Editing a nanobody against a gamma-butyrobetaine hydroxylase-like domain

Our target was the gamma-butyrobetaine hydroxylase-like N-terminal domain-containing protein from Caldilineaceae: MTTNPGARPQEITINRAASVMRILWLDGHASEFPLRWLRANCPCATCREERRAATMAVADPLRLTATPPPSTEVMGAEFVGQYAIRLTWSDGHATGIFPFAALRACCPCSTCNPEGMPSLVID

The starting nanobody, numbered sequentially along its chain, was: QVQLVESGGGLVQAGDSLTLSCAASGRTSVILTSGWFRQHPGKEREFVASINSGGGSTYYADSVKGRFTISRDDVKNMVYLQMNSLKPEDTAVYYCAAGNNISYYYSESRYNYWGQGTQVTVSS

Predicted structure:
């Protein structure tokens, strides 16, 4: 949607020791997204449905099913055109396409989001 | 850690083809990008080609576009550079490189692991 340099990446790095994906934007700003947040906010249809189902499970405590947390280890990354990045996780999950405009809007730095990271919204 | 070992270099004639191979070992799961650089005598290393993990997007220097092809085999942890229509100007030491980042821009500073290099000499 936006062509603003603040939402166009120059470089994307996975720092495994810090468990973050760092994006350096063309405007010089940098964003560091925790890998746990990225996995929890995967925008694919399956992950969105799982979050919706979890909300319904809270309404019935006897239906609570412990499922293992999804993997937060990134095994691959690929640009999707010039608008998004697709991540491949160690559990094989690779269906989430993260638009750069949406990621930039969620930048966790105190200037961009002083009240914390919002949920990832895909238009 | 990751170790990279190149092979396949040698002496060929102009117009010939040559395939370079790069074997990766160690913690290869940290690699997001693999690439080839080359260094002509007395010059800085220059970018040749790169390939991202996952979907395998490729990028090439203009001087080799259409003649060279980079590819990878994730099962064997191999990266290949197919070099066709070789010219004397392609004479260089070729280095395999790997990094934990992806970019639209080709900078050697983004590659964390390097091979020892393999000589390619193209005679006229």
């Amino acid at each position: 949607m936006t062509t603003n340099p603040g939402a166009r990446p120059q470089e994307i790095t996975i720092n495994r020791a810090a468990s973050v994906m760092r994006i350096l934007w063309l405007d010089g700003h940098a964003s560091e997204f925790p890998l746990r947040w990225l996995r929890a906010n995967c925008p694919c249809a399956t992950c969105r449905e799982e979050r919706r189902a979890a909300t319904m499970a809270v309404a019935d405590p006897l239906r609570l099913t412990a499922t293992p947390p999804p993997s937060t280890e990134v095994m691959g990354a690929e640009f999707v055109g010039q608008y998004a990045i697709r991540l491949t996780w160690s559990d094989g999950h690779a269906t989430g396409i993260f638009p750069f405009a949406a990621l930039r809007a969620c930048c966790p730095c105190s200037t961009c989001n002083p009240e914390g990271m919002p949920s990832l919204v895909i238009d | 850690q990751v170790q990279l070992v190149e092979s396949g270099g040698g002496l060929v004639q102009a117009g010939d083809s040559l395939t370079l191979s790069c074997a990766a070992s160690g913690r290869t799961s940290v690699i997001l990008t693999s690439g080839w650089f080359r260094q002509h005598p007395g010059k800085e290393r220059e970018f040749v080609a790169s390939i991202n993990s996952g979907g395998g997007s490729t990028y090439y220097a203009d001087s080799v576009k259409g003649r060279f092809t980079i590819s990878r085999d994730d099962v064997k942890n191999m990266v290949y550079l197919q070099m066709n229509s070789l010219k004397p100007e392609d004479t260089a030491v070729y280095y395999c490189a790997a990094g934990n980042n992806i970019s639209y821009y080709y900078s050697e500073s983004r590659y964390n692991y390097w091979g020892q290099g393999t000589q390619v000499t193209v005679s006229s």

Every structure and binding effect described here was predicted by computation, and none was measured.

The first mutant had aspartate in place of Ser29 in CDR1 and arginine in place of Tyr104 in CDR3. The bottom line was poorer predicted binding. Neither it nor the starting design could be placed reliably on the target, so no contact explained the loss, and the start remained the parent.

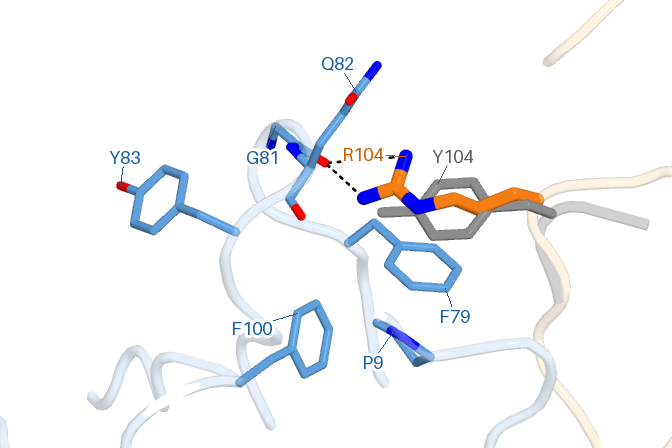
Arginine (orange) in place of Tyr104 (gray), with target residues in blue, including Phe79, Gln82 and Phe100. These views use one predicted model apiece and draw its polar contacts as dashes; the text follows the consensus of the predictions, so the two can differ.

Next came phenylalanine in place of Ile102 in CDR3, which was modelled as a worse binder than the parent. The pose stayed uncertain, so we could only infer that an aromatic ring suited this position less than a smaller, branched side chain.

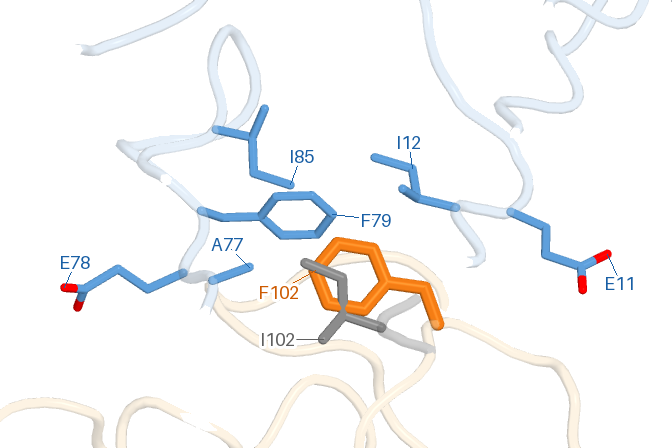
Phenylalanine in place of Ile102, near target Ile12, Phe79 and Ile85.

With arginine in place of Gly55 in CDR2, computed binding was about the same. There was still no dependable pose to interpret, and the parent stayed.

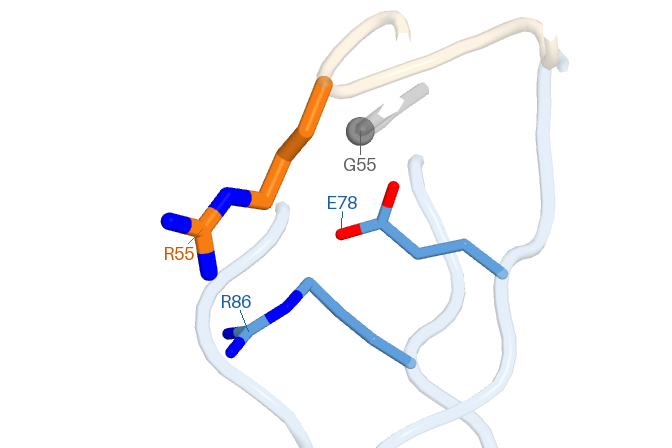
Arginine in place of Gly55, near target Glu78 and Arg86.

Then came methionine in place of Ser29, isoleucine in place of Ser57 in CDR2 and asparagine in place of Ile102. The upshot was poorer predicted binding. Losing a hydrophobic side chain at 102 may have mattered, but with combined edits and no settled pose, the cause remained open.

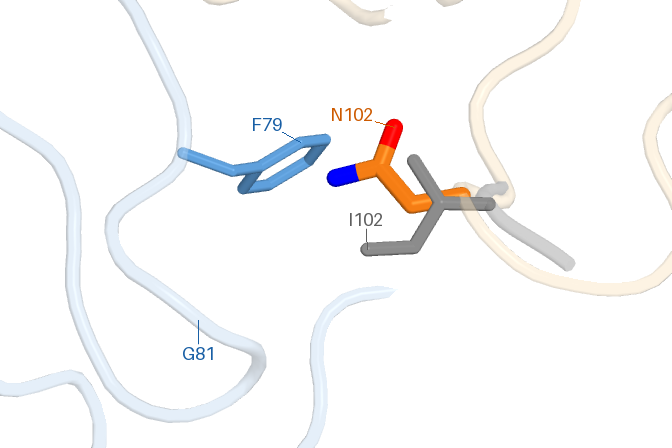
Asparagine in place of Ile102, near target Phe79 and Gly81, with the parent laid onto the mutant's pose.

A mutant with threonine in place of Ser29, lysine in place of Gly56 in CDR2 and tryptophan in place of Ile102 was expected to bind worse than the parent. That echoed the phenylalanine result, although again there were no trustworthy contacts to explain it.

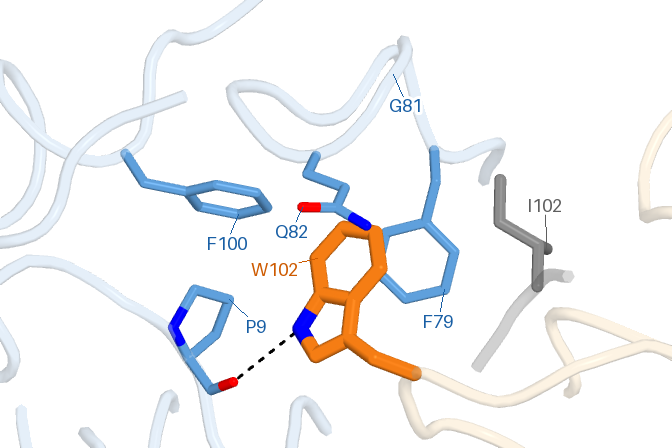
Tryptophan in place of Ile102, near target Pro9, Phe79 and Phe100, with the parent laid onto the mutant's pose.

With threonine in place of Ser34 in CDR1 and serine in place of Asn101 in CDR3, predicted binding was stronger. A credible pose now emerged, in which the binder's Ser101 hydrogen-bonded to target Glu11 and nestled against it and Thr13 on the same strand. Binder Thr34 made no consistent contact. A small hydroxyl plausibly fitted that strand well, but neither edit was tested alone. This mutant became the parent.

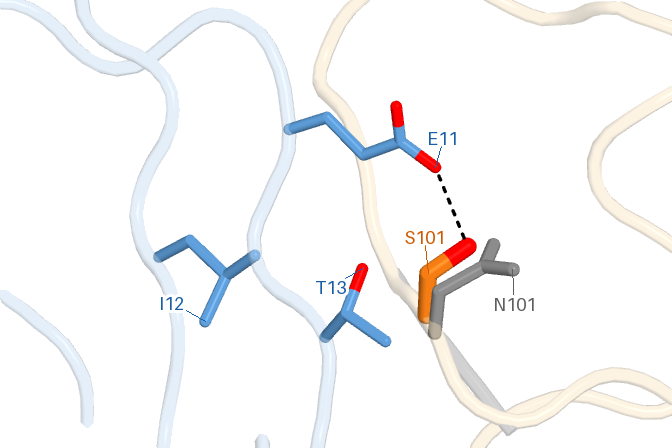
Serine in place of Asn101, beside target Glu11, Ile12 and Thr13.

Next came valine in place of Ser29, arginine in place of Gly56 and asparagine in place of Ser57. The bottom line was improved predicted binding, and all three were carried forward. Position 29 gave up a hydrogen bond to target Arg16 and contact with target Met75, while neighbouring Val30 settled against target Ile14. Where glycine had only grazed target Glu78, arginine formed a salt bridge, albeit close to the target's positive Arg86. Position 57 moved its hydrogen bond from target Glu78 to the backbone of target Phe79. The new pairings presumably outweighed the losses.

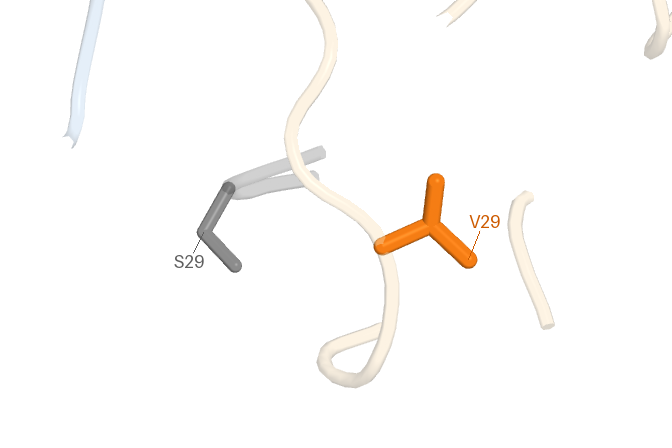
Valine in place of Ser29, with the parent laid onto the mutant's pose and no target residue close enough to draw.

The mutant with tryptophan in place of Val29 and methionine in place of Asn57 was modelled as about as good a binder as the parent, which stayed. Valine had merely brushed target Arg16, whereas tryptophan lay across target Thr13, Ile14 and Asn15, and CDR1 gained backbone hydrogen bonds. But methionine lost the hold on target Phe79, and binder Asn100 lost its backbone pairing with target Ile14. Gains and losses apparently cancelled.

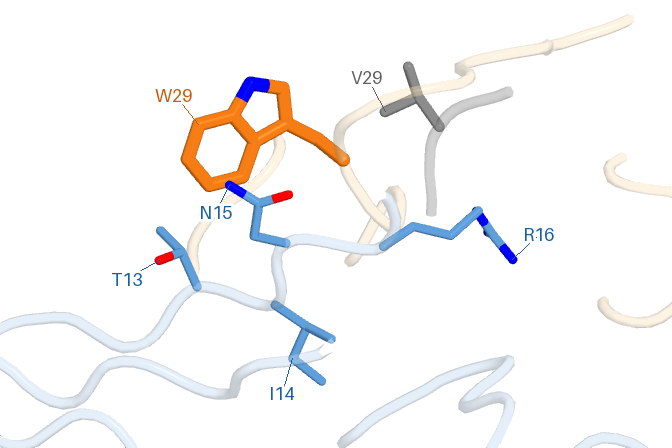
Tryptophan in place of Val29, beside target Thr13 through Arg16.

With alanine in place of Gly99 in CDR3, computed binding was essentially unchanged. Neither residue steadily touched the target. Elsewhere, binder Ile102 gained contact with target Ile85 while binder Tyr104 lost target Phe100. The edit was not kept.

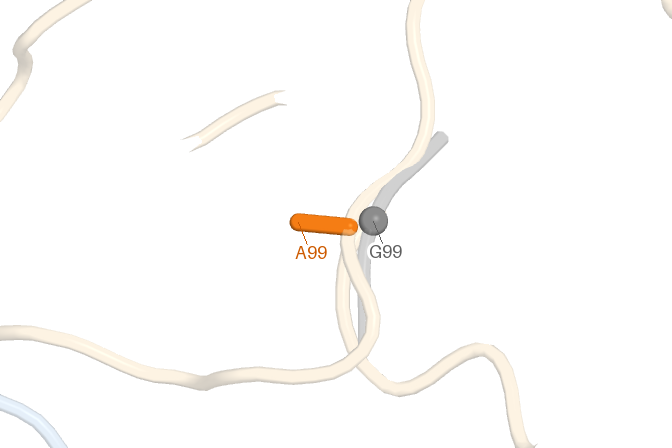
Alanine in place of Gly99, with no target residue close enough to draw.

Then came phenylalanine in place of Thr28 and serine in place of Leu32, both in CDR1, with tyrosine in place of Ser103 in CDR3. The result was far poorer predicted binding, with no reliable pose. Thr28 had hardly touched the target, but Leu32 had rested on target Ile14, Gly76 and Ala77, and Ser103 had hydrogen-bonded to the backbone of target Gln10. Losing either the nonpolar packing or that bond could have been costly.

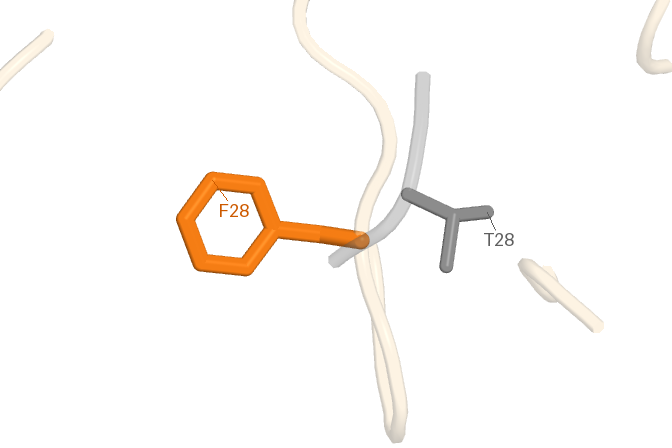
Phenylalanine in place of Thr28, laid onto the parent's pose, with no target residue close enough to draw.

With aspartate in place of Thr28 as its only edit, the next mutant was a better predicted binder than the parent, and replaced it. Both residues only skimmed target Arg16, so direct contacts did not explain the gain. Attraction between opposite charges, which needs no tight packing, was a reasonable guess.

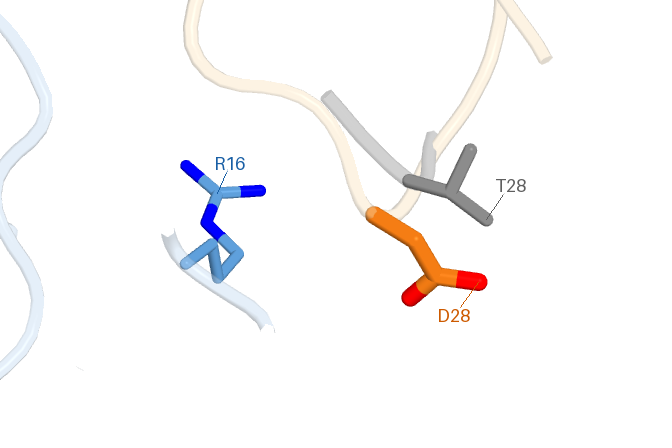
Aspartate in place of Thr28, near target Arg16.

With aspartate in place of Asn52 in CDR2 and arginine in place of Ile102, modelled binding was much weaker, and the pose became uncertain. Ile102 had paired its backbone with target Ile12 and packed against target Ala77, Glu78, Phe79 and Ile85, a largely nonpolar patch probably ill suited to a long, charged side chain. Asn52 had made only glancing contacts, but an aspartate there might have repelled target Glu78.

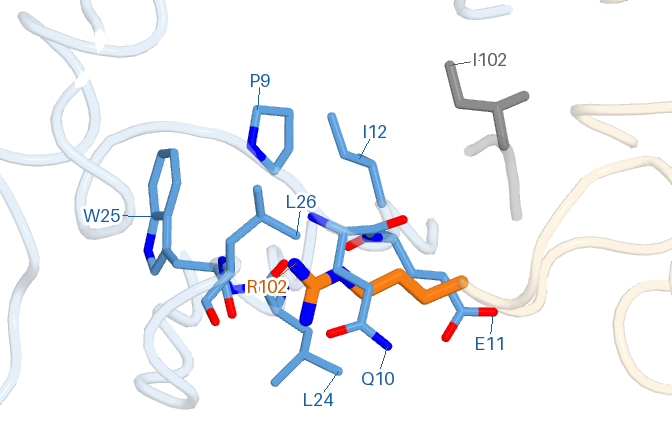
Arginine in place of Ile102, laid onto the parent's pose, near target Gln10, Ile12 and Leu26.

Next came serine in place of Asn52, isoleucine in place of Thr58 in CDR2 and arginine in place of Tyr104. On balance, predicted binding was about unaffected, and the parent stayed. Ser52 and the binder backbone at 54 to 56 gained hydrogen bonds to target Glu78, while position 58 stayed out of steady contact. Arg104 kept tyrosine's contacts with target Phe79, Gly81 and Gln82 but lost target Pro9 and Phe100. A gain in CDR2 may have offset a loss in CDR3.

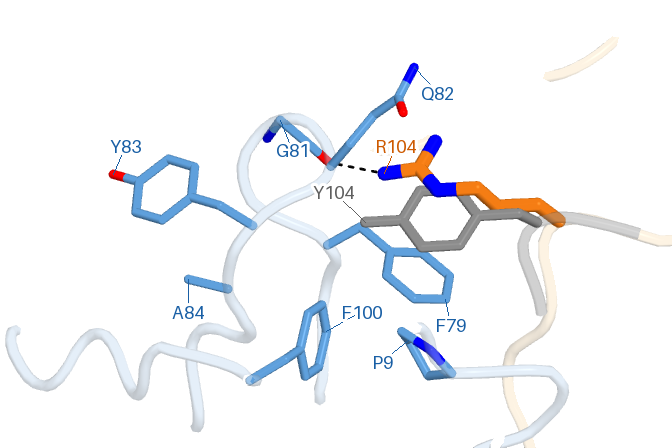
Arginine in place of Tyr104, near target Pro9, Phe79, Gln82 and Phe100.

The mutant with threonine in place of Asp28, isoleucine in place of Val30 and arginine in place of Tyr104 was computed to bind worse than the parent. Position 30 kept target Ile14 but traded target Arg16 for Val74 and Met75. Position 104 again shed target Pro9 and Phe100, and undoing the helpful aspartate probably contributed too.

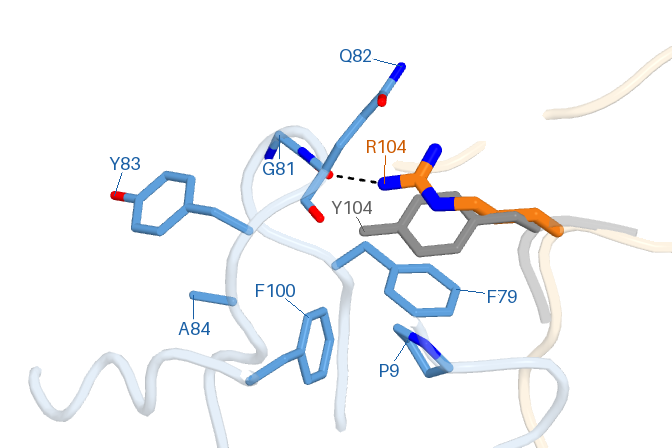
Arginine in place of Tyr104, among target Pro9, Phe79, Gly81 and Phe100.

With arginine in place of Asn57, glycine in place of Ser103 and arginine in place of Tyr104, expected binding was far weaker, and no convincing pose remained. The old residues had hydrogen-bonded to the target backbone at Phe79, Gln10 and Gly81, respectively. Disturbing them together, with a flexible glycine added, may have loosened both loops.

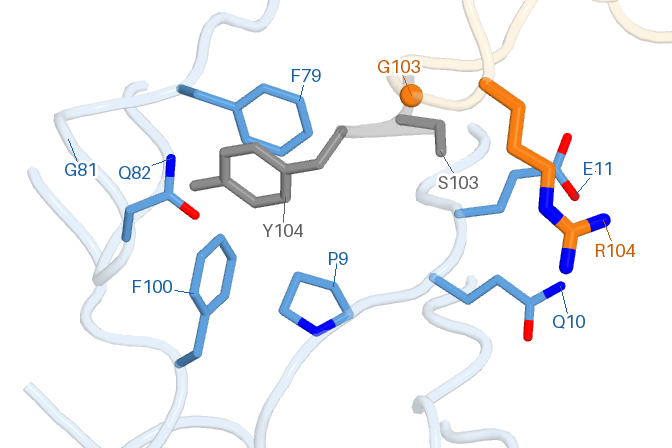
Arginine in place of Tyr104 and glycine in place of Ser103, laid onto the parent's pose, near target Gln10, Phe79 and Gly81.

Then came serine in place of Thr33 in CDR1, serine in place of Asn52 and phenylalanine in place of Tyr106 in CDR3. The bottom line was improved predicted binding, making this the parent. Positions 33 and 106 had no steady contact before or after. Ser52 again hydrogen-bonded to target Glu78, as did the binder backbone at 54 to 56, although binder Ser53 lost its bond to target Ala77 and binder Tyr104 lost target Pro9 and Phe100. The smaller serine probably let the loop close around the carboxylate, but it was never tested alone.

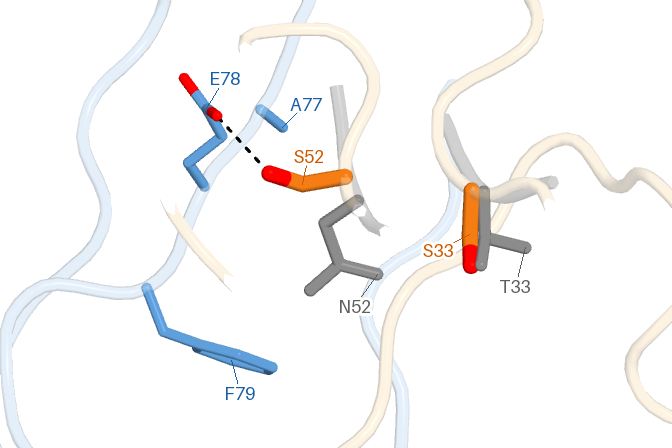
Serines in place of Asn52 and Thr33, with target Ala77, Glu78 and Phe79.

The mutant with asparagine in place of Val30, arginine in place of Tyr104 and phenylalanine in place of Tyr105 was modelled as a far worse binder than the parent. Asn30 hydrogen-bonded to target Arg16 but lost valine's packing against target Ile14, and binder Asn100 lost its bonds to that residue's backbone. Arg104 lost target Gln82, while Phe105 kept tyrosine's contacts with target Gln10 and Leu26. The loosening around target Ile14 seemed a likely contributor.

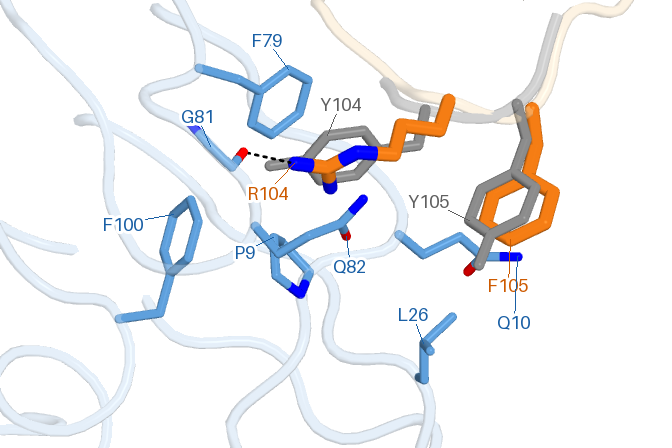
Arginine in place of Tyr104 and phenylalanine in place of Tyr105, near target Gln10, Leu26, Phe79 and Gln82.

With threonine in place of Asp28, glycine in place of Arg56 and arginine in place of Tyr104, predicted binding was weaker. Gly56 kept the backbone hydrogen bond to target Glu78 but lost the salt bridge, and Arg104 held only target Phe79, losing target Gly81 and Gln82. Any of the three edits could have shared in the decline.

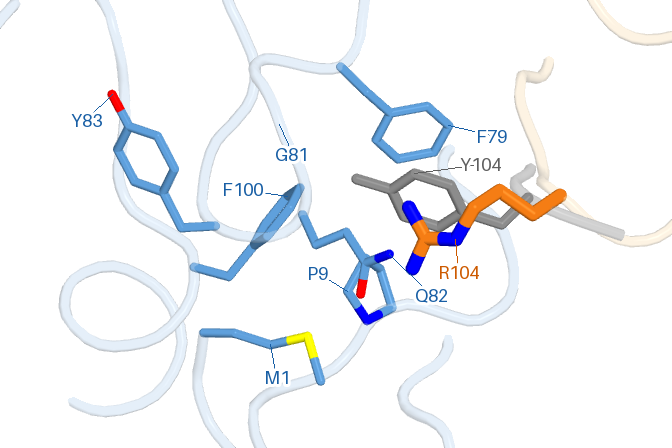
Arginine in place of Tyr104, near target Phe79, Gly81 and Gln82.

The best design overall therefore carried Asp28, Val29, Ser33, Thr34, Ser52, Arg56, Asn57, Ser101 and Phe106, and was predicted to bind far better than the start: QVQLVESGGGLVQAGDSLTLSCAASGRDVVILSTGWFRQHPGKEREFVASISSGGRNTYYADSVKGRFTISRDDVKNMVYLQMNSLKPEDTAVYYCAAGNSISYYFSESRYNYWGQGTQVTVSS

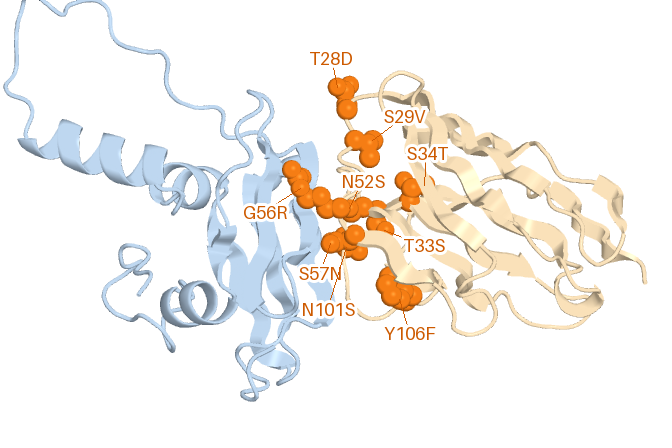
The whole final complex, with the target pale blue, the binder pale orange and side chains that differ from the start as orange spheres.

So what did this target want? In the binder's CDR3, the predictions favored backbone pairing of Asn100 and Ile102 with the target strand at Ile14 and Ile12, small hydroxyls at 101 and 103, and a branched hydrophobic side chain at 102. Aromatic rings at 104 and 105 lay against target Phe79 and Leu26, and binder Arg110 formed a salt bridge with target Glu11. In CDR2, they favored surrounding target Glu78 with serine at 52, the loop backbone and arginine at 56, with asparagine at 57 reaching the target backbone. In CDR1, they favored nonpolar residues at 30 and 32 over target Ile14, and an acid at 28 near target Arg16.

The predictions argued against aromatic, polar or charged replacements at 102, polar residues at 30 or 32, replacing Ser103, and arginine at 104, which never appeared in an improved mutant. Of those warnings, only phenylalanine at 102 rested on an edit tested alone.